Scientist: How does a nanobody grip a surface where oily side chains sit right beside charged ones? It has to cover the first kind without leaving the second buried and unpaired. That is the problem on this excisionase from Pseudomonadota.

The target is: MGNASQWVLIKRFAEITGYSENAVRHKVKGGVWVEGRVWRKAPDGRIFVNVAEFERWVESEPHAAAF

The starting nanobody is: QVQLVESGGGLVQPGGSLRLSCVASGFTDKDIVYLLWGWFRQAPGKEREGLSRIKVVLSITTSYSDSVKGRFTISRDNAKNTVYLQMNSLKPEDTAVYYCARLELGSDADEPKLYWGQGTQVTVSS

Co-folded model of the target and the binder:
Amino acid sequence: MGNASQWVLIKRFAEITGYSENAVRHKVKGGVWVEGRVWRKAPDGRIFVNVAEFERWVESEPHAAAF
Amino acid sequence: QVQLVESGGGLVQPGGSLRLSCVASGFTDKDIVYLLWGWFRQAPGKEREGLSRIKVVLSITTSYSDSVKGRFTISRDNAKNTVYLQMNSLKPEDTAVYYCARLELGSDADEPKLYWGQGTQVTVSS
Repeated sequence: MGNASQWVLIKRFAEITGYSENAVRHKVKGGVWVEGRVWRKAPDGRIFVNVAEFERWVESEPHAAAF
Repeated sequence: QVQLVESGGGLVQPGGSLRLSCVASGFTDKDIVYLLWGWFRQAPGKEREGLSRIKVVLSITTSYSDSVKGRFTISRDNAKNTVYLQMNSLKPEDTAVYYCARLELGSDADEPKLYWGQGTQVTVSS
């Protein structure tokens, strides 16, 4: 139940963070976010982003080694 | 680029209070999509310890380490681009150099950027 809210469509993720939808798509295509961890594609082709994994990526080495 | 400057440290007696400030300047990012701004301390011979932070993604949330909960309060003044640490009921074990740190991700940035202040000394002694 609670974990379903971790994966959101690109539109919702953009609303949460302040990214444009195009900026999110570029991050997905750019390979910086690990597929299956930060984002995934559903069988219907829609792309989901995991908010918690995005935050973990922001705070992870090498960005924030000491944070 | 961002520069962080801490102030407000000094010598205080046990049970006293201090308020630290951390001012950020030199900013050029257009839109920040993730901001983490917080306080750390390091005493001689010890590892650096995270104390408190403000996280800004959709809404503002704060958190505290167990060692300072109930005694320390973090707050932010957006207009002054400043974060504060109100430290009450100070103890000798709070003696350390206090640092602020800021992690930000701009909407156009490929990666987050981490900034550290130079530190301000807090000494709690009778």

Colleague: The structures and binding changes here are computed, not measured. Numbering is sequential along each chain, with no antibody scheme. The target offers hydrophobic F54, W57, V58 and F67, near acidic E55 and E59. Each mutant is compared with the best design so far, the parent sequence, and only an improvement is carried forward.

Scientist: What happens with the binder swaps S to E at position 107 and A to W at 109?

Colleague: Predicted binding is essentially unchanged. In CDR3, S107 only grazes target Y19 and A23, whereas E107 rests against both and hydrogen-bonds to target S20. W109 keeps a backbone hydrogen bond to target K27. The added contacts bring no clear gain, so the parent sequence stays.

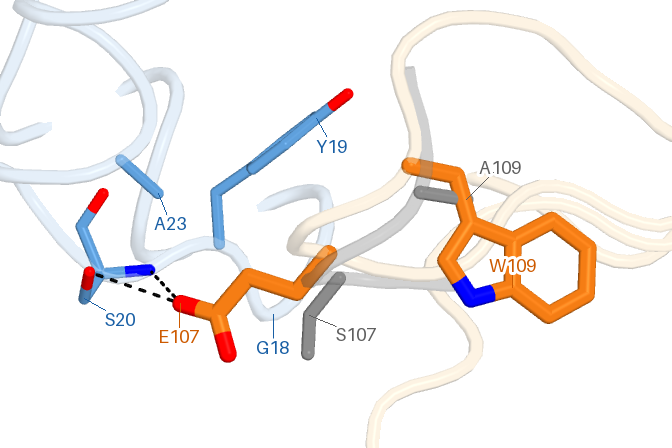
S to E at 107 and A to W at 109 near target Y19, S20 and A23, with old side chains gray, new ones orange and target residues blue. Throughout, dashed lines are the polar contacts of just the one model drawn; the text goes by what most predictions agree on, which may be fewer bonds.

Scientist: And V to I at position 33, Y to F at 34 and S to G at 107?

Colleague: This mutant is predicted to bind worse, and its placement is uncertain. In the parent sequence's CDR1, V33 covers target T17, G18 and Y19, while Y34 hydrogen-bonds to target E59. Losing the tyrosine hydroxyl may matter, but the swaps can't be separated.

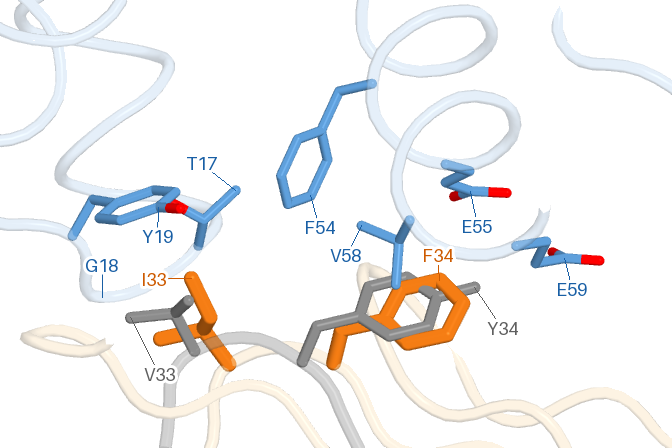
Y to F at 34 and V to I at 33, with target T17, Y19, F54 and E59.

Scientist: What about V to L at position 33 with P to S at 112?

Colleague: Predicted binding is greatly reduced, with no reliable structure. P112, in CDR3, normally nestles against target W57, V58 and H63. A polar, more flexible serine may suit that patch poorly, though L33 could contribute.

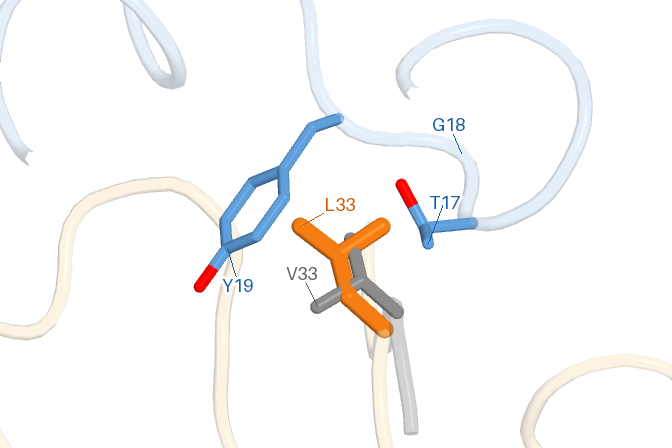
V to L at 33, with target T17, G18 and Y19.

Scientist: R to K at position 53 and V to M at 57?

Colleague: Predicted binding stays about level. In CDR2, K53 loses arginine's salt bridge to target E59. M57 lies against target T17, F54 and E55, where valine makes little contact, while binder Y34 leaves F54. Gains and losses may cancel.

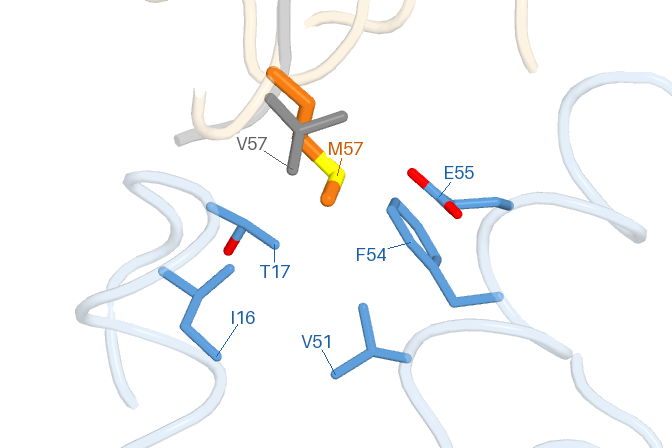
V to M at 57, with target T17, F54 and E55.

Scientist: Suppose V to M at position 57 comes with L to F at 105.

Colleague: That pair is predicted to destabilize the complex. M57 again adds packing, and F105 keeps leucine's contacts with target F54 and W57 while adding Y19 and V58. But binder D110 loses its backbone hydrogen bond to target K27, so the bulkier ring may shift CDR3.

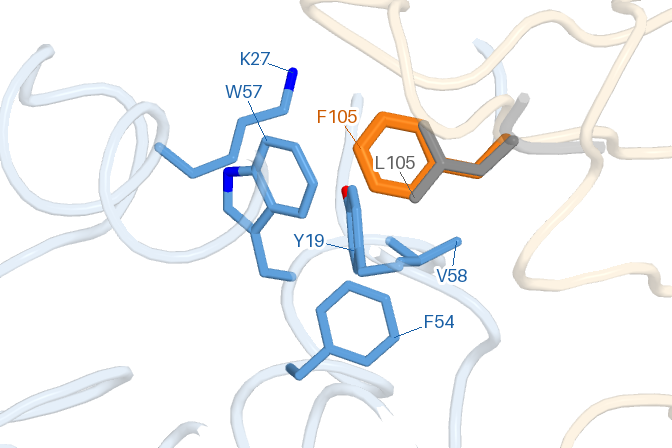
L to F at 105, with target Y19, K27, F54, W57 and V58.

Scientist: How about V to R at position 57, S to E at 107 and E to Y at 111?

Colleague: Predicted binding is improved, and this becomes the parent sequence. E107 again hydrogen-bonds to target S20, R57 finds no steady partner, and binder Y34 leaves target F54. Where E111 only brushes the target, Y111 lies against its V32, W57 and H63. An aromatic ring plausibly suits that patch better than a carboxylate, though its effect isn't isolated.

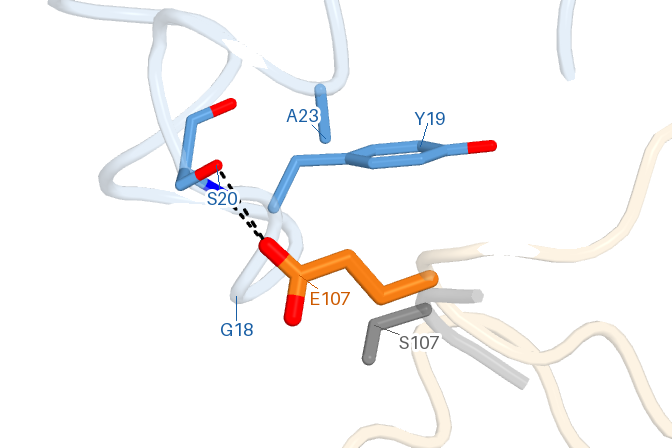
S to E at 107, with target Y19, S20 and A23.

Scientist: G to M at position 38 and R to L at 53?

Colleague: The mutant is less likely to bind, by the model. Both new side chains meet target F67, but binder L36, F40 and A101 lose it, suggesting that they crowd an existing pocket. R53's salt bridge to target E59 also goes, although binder K55 picks one up.

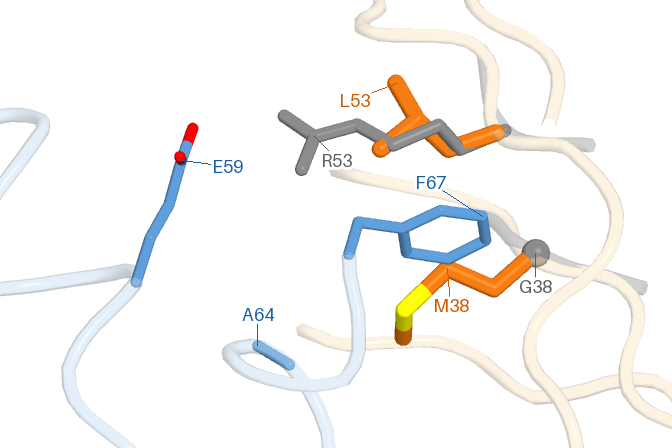
G to M at 38 and R to L at 53, with target E59, A64 and F67.

Scientist: What do G to K at position 106 and A to W at 109 do?

Colleague: They are predicted to stabilize the complex, and both join the parent sequence. The contacts don't explain why. Position 106 has no lasting target contact before or after, and W109 makes the same backbone hydrogen bond to target K27 as alanine.

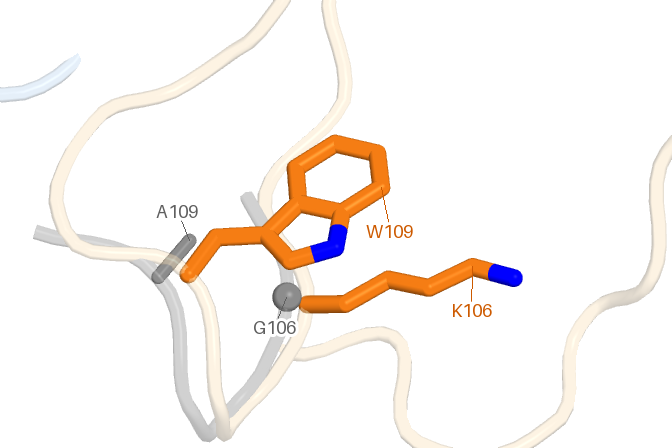
A to W at 109 and G to K at 106, with no target residue close enough to draw.

Scientist: And L to F at position 103, Y to W at 111 and P to L at 112?

Colleague: This mutant is predicted to bind far worse. In CDR3, F103 gives up target E59 and F67 and gains H63. W111 loses tyrosine's packing, and L112 trades target H63 for E61. Contacts also shift in CDR1 and the framework, so the extra bulk may reseat the whole binder.

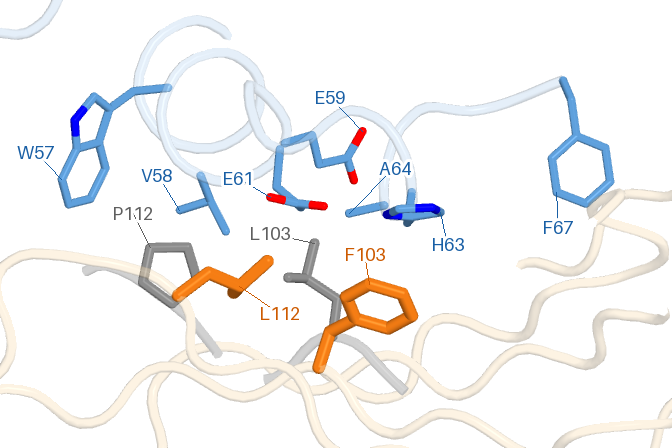
L to F at 103 and P to L at 112, with target V58, E59, H63 and F67.

Scientist: Y to N at position 34, Y to V at 111 and P to H at 112?

Colleague: By the model, binding is much less likely, and no dependable arrangement emerges. In the parent sequence, Y34 covers target E55, V58 and E59, while Y111 and P112 share target H63. Disturbing both loops probably removes too much fitted surface.

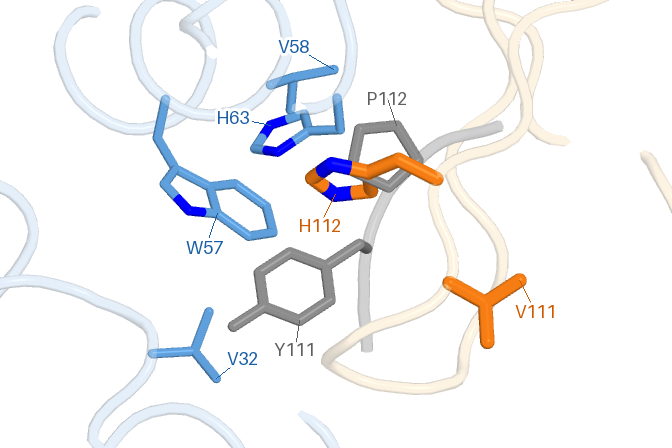
P to H at 112 and Y to V at 111, laid onto the parent sequence's pose, with target V32, W57, V58 and H63.

Scientist: What of Y to W at position 34, R to N at 57 and Y to K at 111?

Colleague: Predicted binding is reduced. W34 adds target F54 but lacks the hydrogen bond to E59. K111 leaves target V32, W57 and H63 for E61, and binder L58 loses much of its packing. Any of these losses could matter. N57, like arginine, only skims target E55.

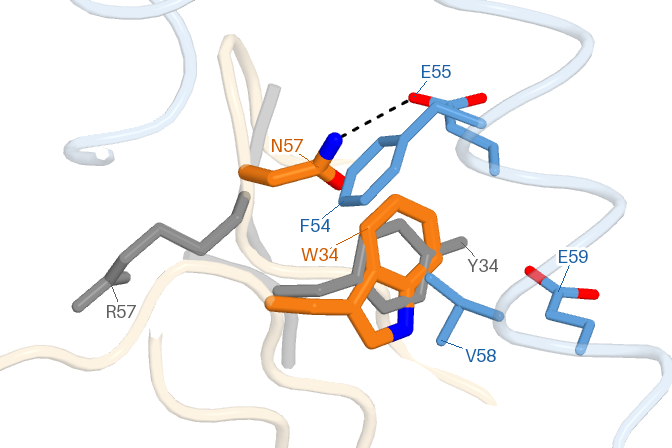
Y to W at 34 and R to N at 57, with target F54, E55, V58 and E59.

Scientist: Take I to L at position 32, R to N at 57 and P to D at 112.

Colleague: These are predicted to destabilize the complex severely, leaving its geometry unclear. Binder I32 and R57 hardly touch the target, so suspicion falls on D112, which puts a charge where proline meets target V58 and H63.

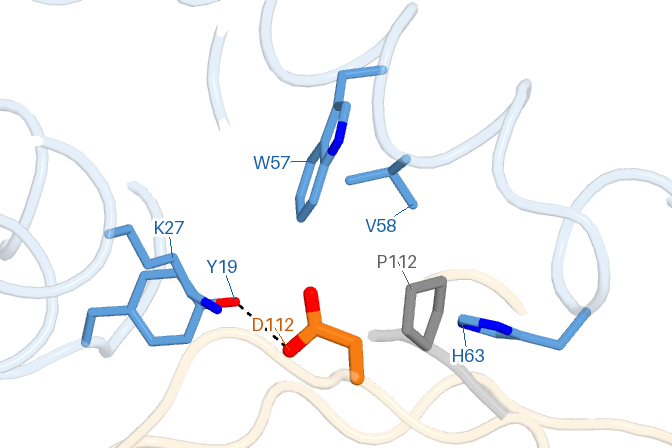
P to D at 112, with target W57, V58 and H63.

Scientist: Y to N at position 34, K to R at 55 and L to M at 105?

Colleague: That mutant is predicted to bind worse. N34 touches target F54 and V58 but loses the hydrogen bond to E59, perhaps being too short. At binder position 55, the salt bridge moves from target E55 to E59, and M105 trades target F54 for V58. No single cause is isolated.

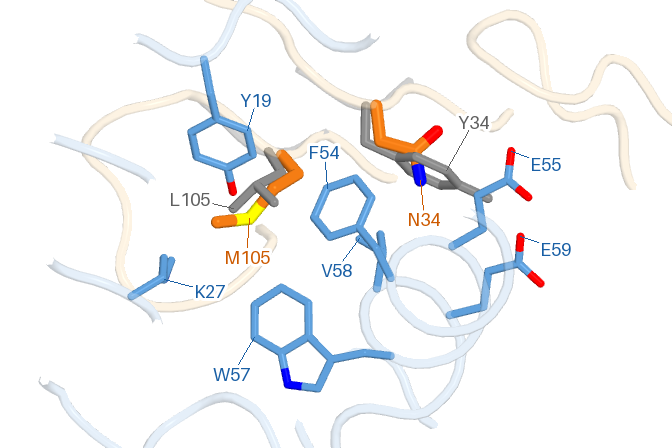
Y to N at 34 and L to M at 105, with target F54, W57, V58 and E59.

Scientist: How do Y to R at position 111 and P to L at 112 fare?

Colleague: Predicted binding is reduced. R111 abandons tyrosine's patch for target E61, while L112 keeps target V58 and exchanges H63 for E61 and A64. Binder D110 gains a salt bridge to target K27, but binder V33, Y34 and L36 all lose some contact. A change in CDR3 seems to loosen CDR1.

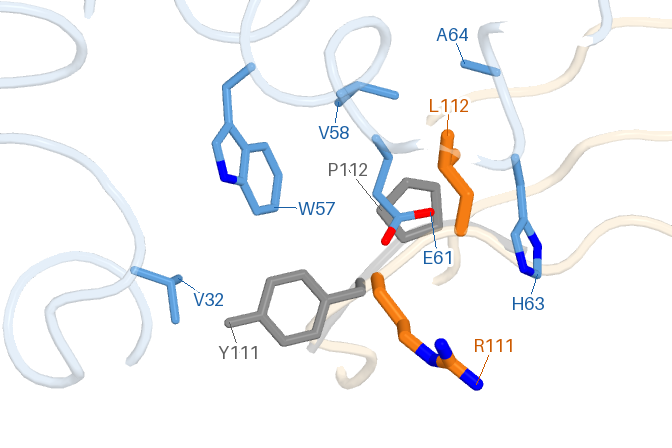
P to L at 112 and Y to R at 111, with target V32, W57, V58 and E61.

Scientist: And L to P at position 58, S to G at 59 and K to S at 113?

Colleague: This mutant is predicted to bind better and becomes the parent sequence. P58 keeps target I16 and E55 but drops T17 and F54, and binder P112 loses target H63. Binder positions 59 and 113 have no steady contact either way. However, binder R57 now hydrogen-bonds to the backbone of target T17. Proline and glycine may reshape CDR2 to allow that.

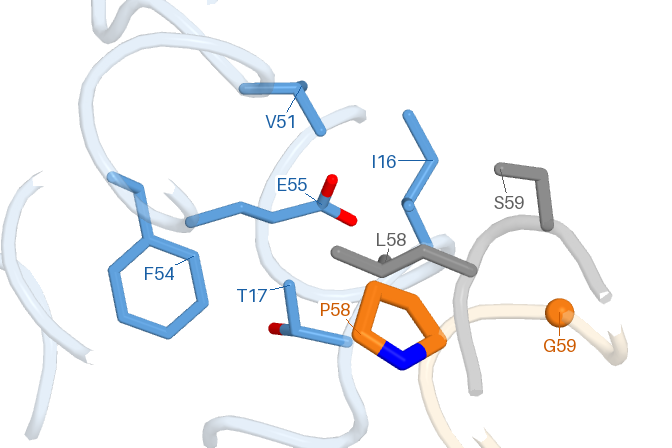
L to P at 58 and S to G at 59, with target I16, T17, F54 and E55.

Scientist: What about L to P at position 103 and D to L at 110?

Colleague: Predicted binding is sharply reduced, with no trustworthy structure. L103 spans target V58, E59, A64 and F67, and D110 makes a backbone hydrogen bond to target K27. Proline may both remove packing and distort CDR3, though L110 could share the blame.

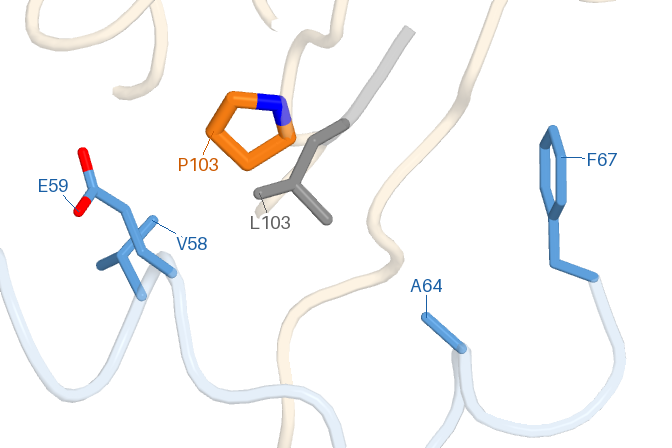
L to P at 103, with target V58, E59, A64 and F67.

Scientist: Which design comes out best?

Colleague: The one carrying R57, P58, G59, K106, E107, W109, Y111 and S113. It is predicted to bind far better than the start, with a confidently modelled interface.

Its sequence is: QVQLVESGGGLVQPGGSLRLSCVASGFTDKDIVYLLWGWFRQAPGKEREGLSRIKVRPGITTSYSDSVKGRFTISRDNAKNTVYLQMNSLKPEDTAVYYCARLELKEDWDYPSLYWGQGTQVTVSS

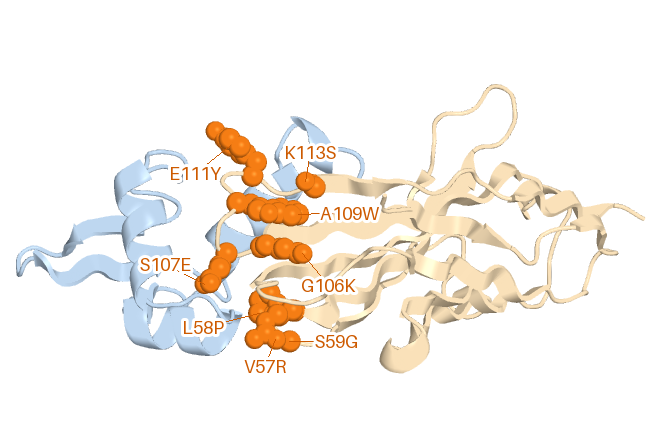
The whole final complex, with the target pale blue, the binder pale orange and side chains that differ from the start as orange spheres.

Scientist: So what does this target want from a binder?

Colleague: The predictions favor fitted hydrophobic packing edged with polar partners. Binder L103 and L105 cover the target's F54, W57 and V58 between them, while binder L36, F40 and A101 help enclose target F67. Tyrosine at binder position 34 combines a ring with a hydrogen bond to target E59. In CDR3, tyrosine at 111 and proline at 112 are favored. Around this core, binder R53 and K55 pair with the target's glutamates, while binder R57 and E107 hydrogen-bond to its backbone.

The predictions disfavor crowding target F67, enlarging binder L103 or L105 to phenylalanine, putting a charge at 111, and replacing Y34 or P112. Because the swaps come in groups, each preference is an inference. Overall, the model favors additions that leave the core seated, and extra contacts alone do not ensure better predicted binding.